Editing a nanobody against an AbiEii toxin

The target is the nucleotidyl transferase AbiEii toxin of a type IV toxin-antitoxin system from Actinomycetes.

Target sequence: MPNLPDHHRRLLADALTAGQPFGLALMGGYAVQAHGIVHRPSQDLDFATEHPAAMSQIIEHVTRSLSERGWHVSVIDIAPLKARFLATDPATGSACEVDLLKEVLWRPPALLDIGPVLDLDDLMGTKVRALGDRGLARDAIDVHAARHRYSTAELESLAARRPEEFDLQELHDRLESLEWISDMEFEAYGLDTAAITELRNWAQDWLDDLAQRLAEPYAEPDE

Starting nanobody, numbered sequentially along the chain: EVQLLESGGGEVQPGGSLRLSCAASGFTFSRYSLSWYRQAPGKQREWVSVILSRGITHYAESVKGRFTISRDNAKNTLYLQMSSLRAEDTAVYYCVRHQRPSPRDVNNPNNYWGQGTLVTVKP

Modelled complex:
Amino acid sequence: MPNLPDHHRRLLADALTAGQPFGLALMGGYAVQAHGIVHRPSQDLDFATEHPAAMSQIIEHVTRSLSERGWHVSVIDIAPLKARFLATDPATGSACEVDLLKEVLWRPPALLDIGPVLDLDDLMGTKVRALGDRGLARDAIDVHAARHRYSTAELESLAARRPEEFDLQELHDRLESLEWISDMEFEAYGLDTAAITELRNWAQDWLDDLAQRLAEPYAEPDE
Amino acid sequence: EVQLLESGGGEVQPGGSLRLSCAASGFTFSRYSLSWYRQAPGKQREWVSVILSRGITHYAESVKGRFTISRDNAKNTLYLQMSSLRAEDTAVYYCVRHQRPSPRDVNNPNNYWGQGTLVTVKP
Repeated sequence: MPNLPDHHRRLLADALTAGQPFGLALMGGYAVQAHGIVHRPSQDLDFATEHPAAMSQIIEHVTRSLSERGWHVSVIDIAPLKARFLATDPATGSACEVDLLKEVLWRPPALLDIGPVLDLDDLMGTKVRALGDRGLARDAIDVHAARHRYSTAELESLAARRPEEFDLQELHDRLESLEWISDMEFEAYGLDTAAITELRNWAQDWLDDLAQRLAEPYAEPDE
Repeated sequence: EVQLLESGGGEVQPGGSLRLSCAASGFTFSRYSLSWYRQAPGKQREWVSVILSRGITHYAESVKGRFTISRDNAKNTLYLQMSSLRAEDTAVYYCVRHQRPSPRDVNNPNNYWGQGTLVTVKP
């Protein structure tokens, strides 16, 4: 929330208004910040909907409404469960990518000052899945920031609520790979050496626990 | 006994290609992360690339886009395909089995090291 540029703030407000008929709610990096979990820069706006209308209908309505509000909108991609467009303020040339995602939510969105935002439980479920699916520095940062509110077992449970089966082996592999992501990728989000070390130790503890339950990332040597 | 035997080193011109192999025995190959390290004359050993037990790969910035690490679990063999070779790639290349994979822990006594294979890039 404090790291929300003025043009992203305006676009967020306009997008939530444009998407009100479809129950759009903020998710992703700005949503984690809106809940006060993490303070890091974000580049994109992400919104979730449970509305049964086809994604093509939703994006047509949202982009038309944004155009009527003065945004220049260019659709990048439309798939059944995800759409992406670029919204440009023609007065300044500032642009922001916007993702719309079909989601199944366990809780109604929280109503915060900025508008509807995914409930923290649903939001963290999506963040743990992002960590397991792609394992980027920002994914690890966001999940780690929630460590004082959720145990790792609770985080796994939240991810498991999502419709697809949650693959703990994939999460294990992504936690293992964090050791090979350079410090520079974490530093780009404002983490200092101590914060990076603490995050890596937290991830290692989670990895060791998963390994035990999945039966042996550091198997006995064979003869 | 854990054994790691590198091969495929040699002399090559700038821009050339080489493929290194590491034959592994004495352990369950598919369960371990494996790396290539290198040491140029007068320099410290440096990490080049890692392949994790389930196939995720990472590369040092200096080799990204030019080198490809791979493994064949059926043959217990680790590979490094090197292309667009440069003079600064001249080094002895080592195959390493990690106990706990981390590039920051090159001196960990629980890592197993091969004897190395020399790569020389000459004009």

Structures and outcomes are computed, not measured: each effect reflects how one predicted interface scores against another.

What does p.Arg100Ser, in the binder's CDR3, do to the starting design?

Prediction: The mutant ranks worse, so the start remains the working design. A long, positively charged side chain gives way to a short, neutral one. Neither version is placed reliably on the target, so contacts cannot explain the difference.

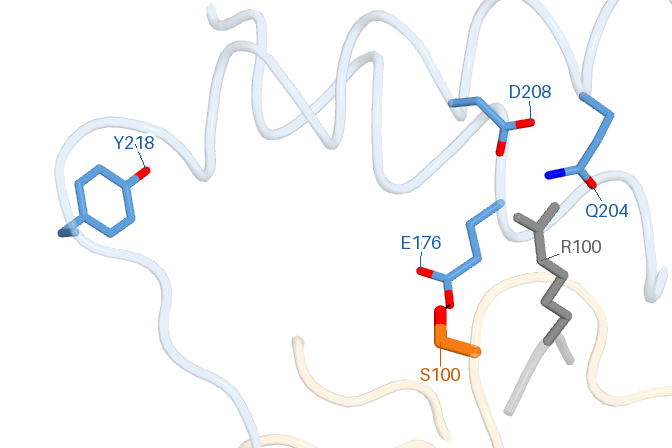
The p.Arg100Ser edit, with the old side chain gray, the new one orange, and target residues Glu176, Gln204, Asp208 and Tyr218 blue. In every panel, a dashed line is a polar contact in that particular model; the text counts only contacts that most of the models share.

How does p.Ser102His, in the same loop, compare?

Prediction: It is far superior by the score and becomes the working design. The binder now takes up a well-defined position, yet its His102 makes no consistent contact with the target. The benefit may be indirect, perhaps through the shape of CDR3.

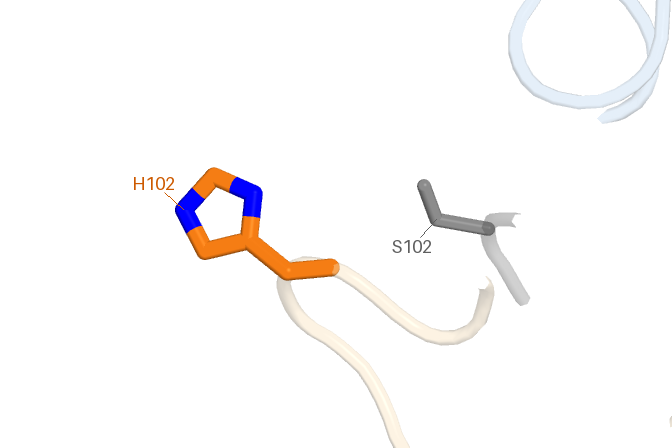
The p.Ser102His edit, with the old binder overlaid on the new pose and no target residue near enough to draw.

What follows from p.Arg104Thr, also in CDR3?

Prediction: Binding is predicted to weaken greatly, and the edit is dropped. The binder's Arg104 lies against target Trp180, whereas with threonine the binder's placement becomes uncertain. A short, branched side chain probably cannot cover the indole ring as arginine can.

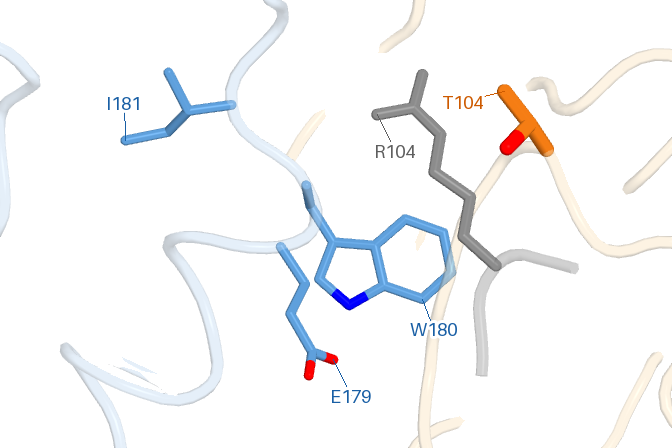
The p.Arg104Thr mutant overlaid on the earlier pose, with target Glu179, Trp180 and Ile181.

How does the binder fare with p.Leu52Phe in CDR2?

Prediction: It ranks far worse, so leucine stays. The binder's Leu52 rests against Glu176 and Ser177 on a target helix, and the mutant has no dependable binding position. Phenylalanine is also hydrophobic, but its rigid ring may be the wrong shape here.

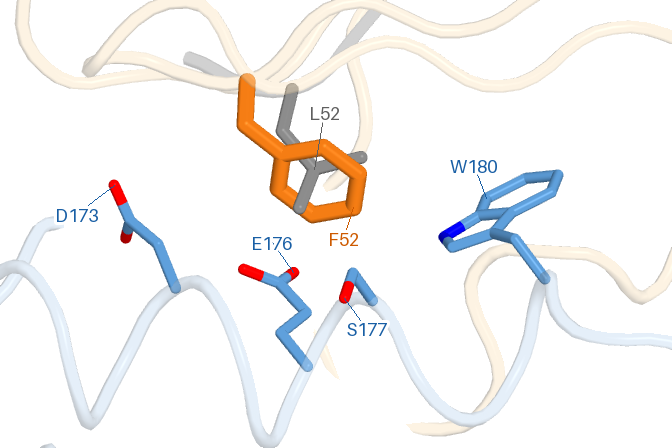
The p.Leu52Phe edit beside target Asp173, Glu176, Ser177 and Trp180.

What about the CDR2 pair p.Val50Ile + p.Leu52Val?

Prediction: This mutant is far inferior by the score and is set aside. In the working design, binder Val50 meets target Trp180, and binder Leu52 meets target Glu176 and Ser177. Lengthening one side chain while shortening the other leaves the complex poorly defined. Either edit, or both, could be responsible.

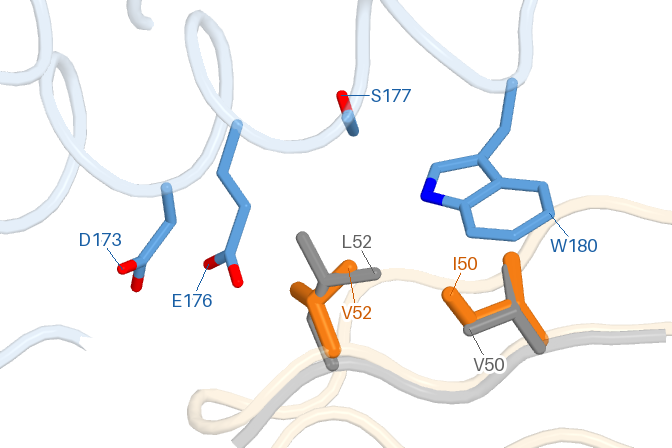
The p.Val50Ile + p.Leu52Val edits with target Asp173, Glu176, Ser177 and Trp180.

Where does p.Ser35Val, in CDR1, rank?

Prediction: It ranks worse and is not kept. The binder's Ser35 only grazes target Trp180, while valine settles against the ring. That added hydrophobic contact does not explain the decline; the small, polar serine may simply suit the binder's own structure better.

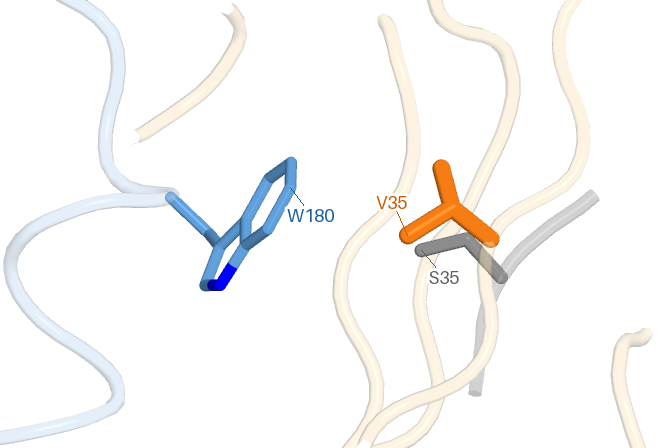
The p.Ser35Val edit next to target Trp180.

What is the effect of p.Pro103Ala in CDR3?

Prediction: The edit is predicted to strengthen binding and joins the working design. Proline leans on target Glu179 and Trp180; alanine instead makes a backbone hydrogen bond to that glutamate. The binder's Arg104 gains a backbone hydrogen bond to it too, and its Arg100 now touches target Glu176. Removing proline frees a backbone NH and relaxes the loop, which plausibly suits this acidic patch.

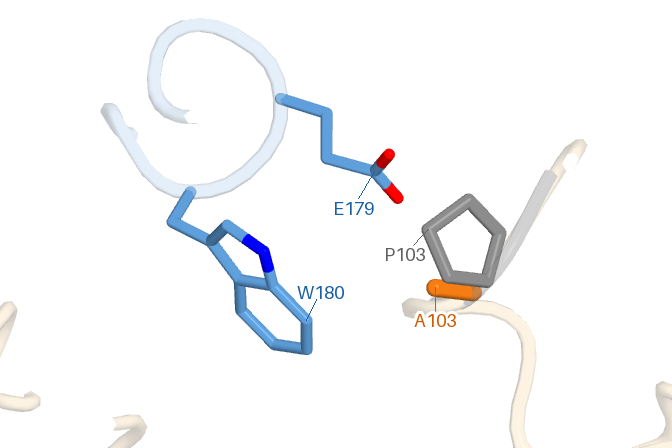
The p.Pro103Ala edit with target Glu179 and Trp180.

How does p.His58Tyr + p.Asn110Lys, spanning CDR2 and CDR3, perform?

Prediction: The pair ranks far worse, and neither edit is retained. Beforehand, binder His58 sits against target Ser177, Trp180 and Ile181, while binder Asn110 has no regular partner. Afterward, the binder cannot be positioned with confidence. Crowding by tyrosine is possible, but this mutant does not separate the edits.

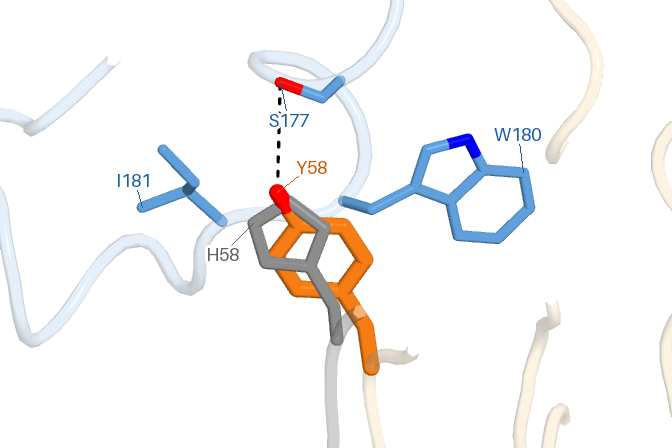
The p.His58Tyr edit with target Ser177, Trp180 and Ile181.

What happens with p.Tyr32Ile in CDR1?

Prediction: The mutant is inferior by the score, so tyrosine stays. The binder's Tyr32 brushes target Glu220 and Asp222, and isoleucine holds no lasting contact. Binder Arg54 also loses its salt bridge to target Glu216, and binder Arg100 leaves target Tyr218. The aromatic ring may help position the neighbouring loops.

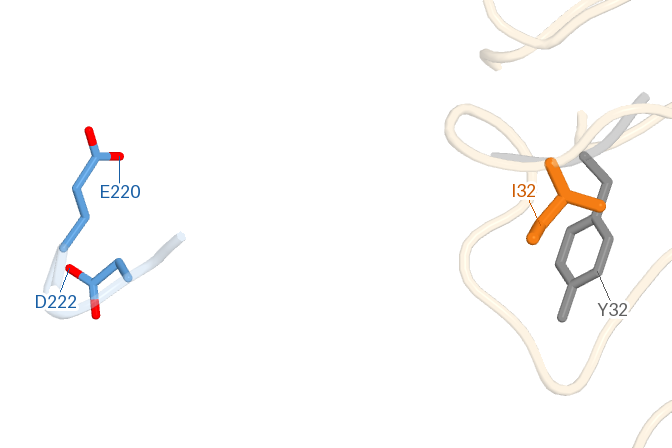
The p.Tyr32Ile edit near target Glu220 and Asp222.

How does p.Leu52Tyr in CDR2 affect the design?

Prediction: Much weaker binding is expected, and the edit is discarded. Leucine fits against target Glu176 and Ser177, but tyrosine yields no reliable arrangement of the complex. Together with the phenylalanine mutant, this suggests that the site accommodates aromatic rings poorly, with or without a hydroxyl.

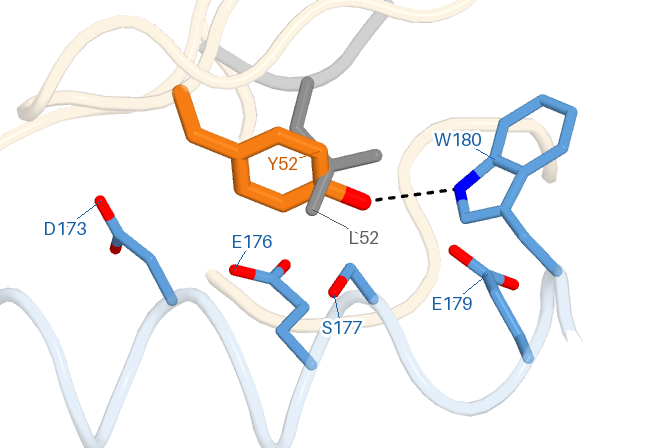
The p.Leu52Tyr edit among target Asp173, Glu176, Ser177, Glu179 and Trp180.

What comes of p.Gln99Leu + p.His102Arg in CDR3?

Prediction: The mutant ranks better and becomes the working design. Where binder Gln99 only skims target Glu220, leucine nestles against the target's Pro217, Tyr218 and Ala219, a loop segment offering nonpolar surface. Binder position 102 stays marginal: histidine grazes target Glu179, and arginine grazes target Glu179 and Gln204.

Elsewhere, binder Arg31 gains a hydrogen bond to the backbone of target Ala215, binder Tyr32 meets target Pro217, and binder Arg100 forms a salt bridge with target Glu216. Closer engagement of this loop may explain the gain, though neither edit can be credited alone.

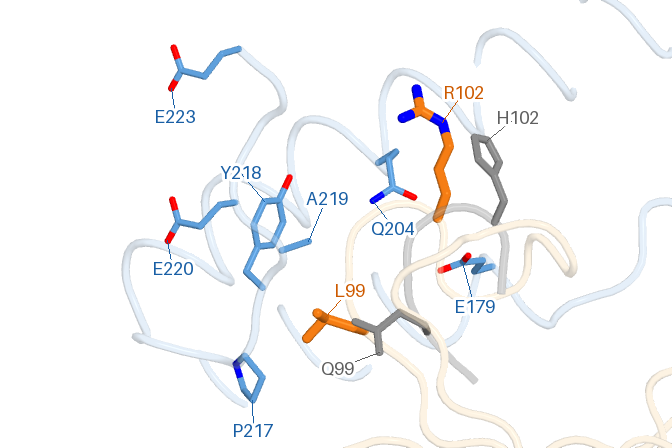
The p.Gln99Leu + p.His102Arg edits with target residues including Glu179, Gln204, Pro217, Tyr218 and Ala219.

How does p.Leu99Val + p.Ala103Tyr, again in CDR3, compare?

Prediction: By the score it is far inferior, and the working design stands. Valine keeps only target Ala219 of leucine's partners. Tyrosine preserves the backbone hydrogen bond to target Glu179, adds a hydrogen bond to target Glu176, and presses against both and target Trp180. However, binder Arg31 and His58 lose their hydrogen bonds to target Ala215 and Ser177, respectively, and binder Tyr32 leaves target Pro217. Local gains seem to be outweighed by wider losses.

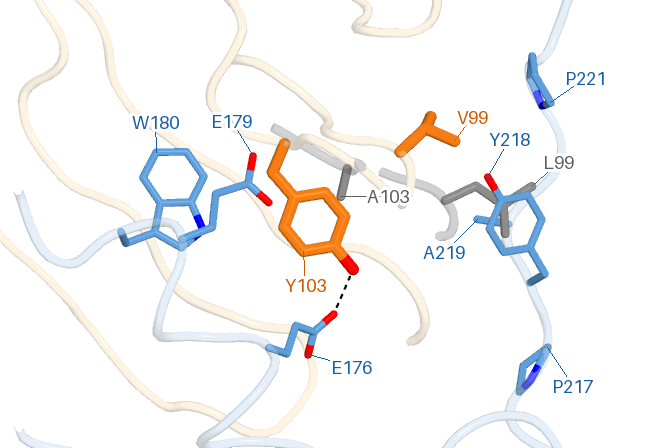
The p.Leu99Val + p.Ala103Tyr edits with target residues including Glu176, Glu179, Trp180, Pro217 and Ala219.

What does p.Arg31Ser + p.Leu99Ser do across CDR1 and CDR3?

Prediction: It is predicted to weaken binding sharply and is not adopted. Binder Arg31 bonds to the backbone of target Ala215 and touches target Pro217, while binder Leu99 covers target Pro217 through Ala219. Neither serine keeps a stable contact, probably for lack of reach. Binder Tyr32 also leaves this loop, and binder Arg100 loses its hydrogen bonds to the loop's backbone, although binder Pro101 newly meets target Gln204. Each edit's share is unknown.

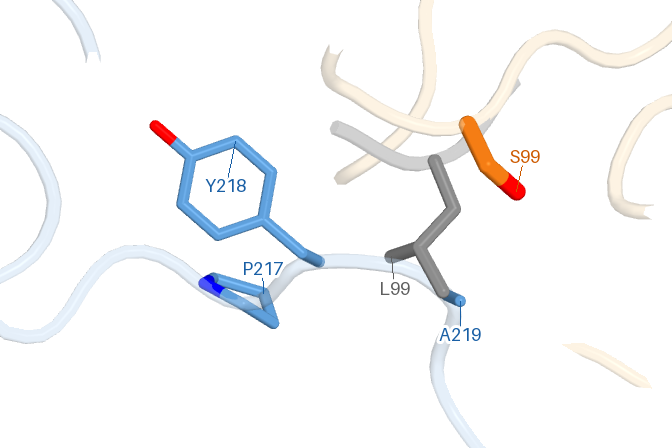
The p.Leu99Ser edit with target Pro217, Tyr218 and Ala219.

Where does p.Asn110Asp, in CDR3, rank?

Prediction: It ranks worse, so asparagine remains. In the working design, binder Asn110 rests on target Ala219. Aspartate loses that contact, and binder Leu99 parts from target Pro217 and Tyr218. The hydrogen bond from binder His58 shifts to the backbone of target Ser177. A negative charge may be unwelcome near the target's acidic tail.

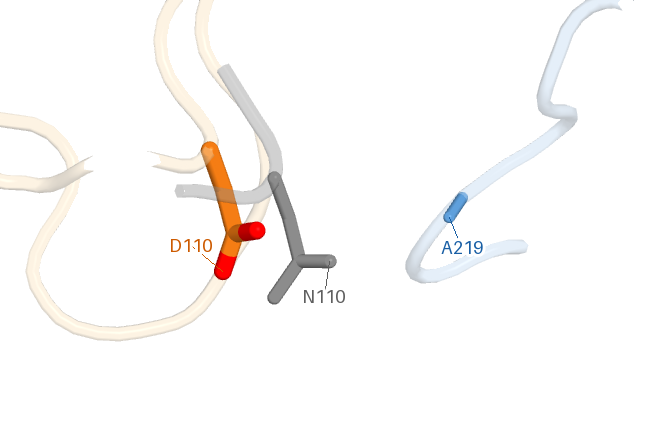
The p.Asn110Asp edit beside target Ala219.

What is the effect of p.Val50Leu in CDR2?

Prediction: The mutant is far inferior by the score, and valine is kept. Both side chains contact target Trp180, but binder Ile56 now loses target Ser177, while binder Arg100 gains target Leu207. These modest changes hardly explain so large a drop; the longer side chain may nudge CDR2 out of position.

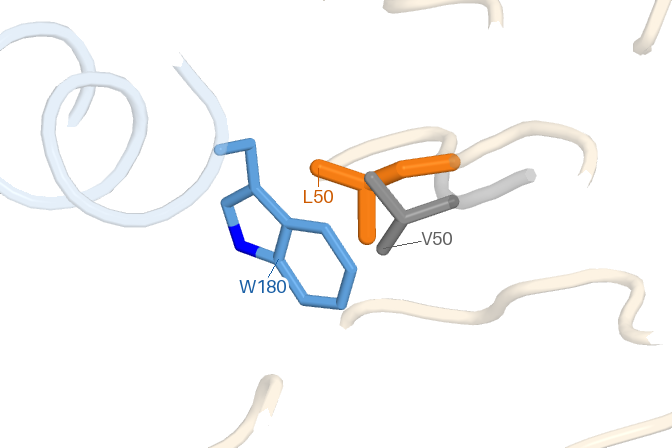
The p.Val50Leu edit next to target Trp180.

How does p.His58Tyr in CDR2 fare on its own?

Prediction: It ranks far worse, so histidine stays. Both residues hydrogen-bond to target Ser177 and touch target Trp180. Tyrosine adds close contact with target Ser177 and Ile181, while binder Ile56 loses its hold on that serine. The larger ring may displace its neighbour, and it could also account for the poor result of p.His58Tyr + p.Asn110Lys.

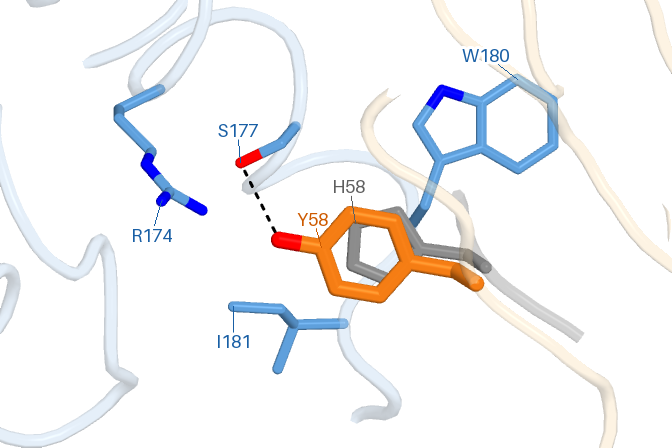
The p.His58Tyr edit with target Arg174, Ser177, Trp180 and Ile181.

The best design overall carries p.Gln99Leu + p.Ser102Arg + p.Pro103Ala relative to the start. It ranks far better than the start and has a confidently predicted interface.

Final sequence: EVQLLESGGGEVQPGGSLRLSCAASGFTFSRYSLSWYRQAPGKQREWVSVILSRGITHYAESVKGRFTISRDNAKNTLYLQMSSLRAEDTAVYYCVRHLRPRARDVNNPNNYWGQGTLVTVKP

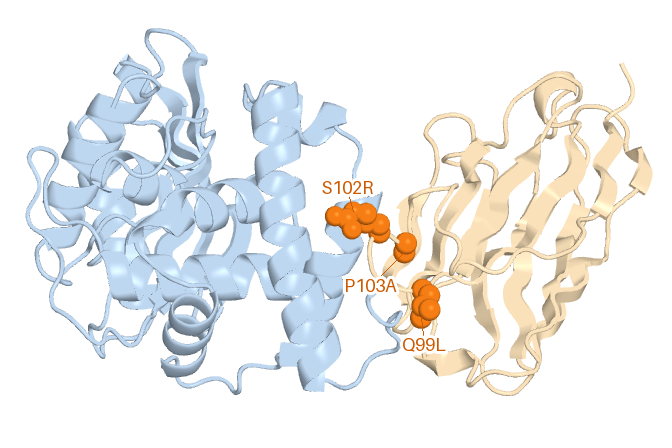
The whole final complex, with the target pale blue, the binder pale orange, and side chains that differ from the start as orange spheres.

The predictions favor a binder that holds both the target's helix around Glu176 to Trp180 and its loop from Ala215 to Ala219. Binder Trp47, Val50, His58, His98 and Arg104 surround target Trp180. Along the helix, binder Leu52 and Ile56 supply aliphatic contacts, binder Ser33 hydrogen-bonds to target Glu176, and binder Arg54 pairs with target Asp173. The binder's Arg31, Tyr32, Leu99, Pro101 and Asn110 line the target loop, and its Arg100 links both regions through salt bridges to target Glu176 and Glu216.

In the binder, the favored pattern is long, positive side chains at 100 and 104, compact valine at 50, leucine at 52, histidine at 58, and a small residue with a free backbone NH at 103. Arg31, Leu99 and Arg102 have support only from paired edits, though histidine at 102 ranks far above serine. The predictions argue against aromatic rings at 52, extra bulk at 35, 50 or 58, isoleucine at 32, and negative charge at 110. Around target Trp180, they favor a close match in size over additional contact.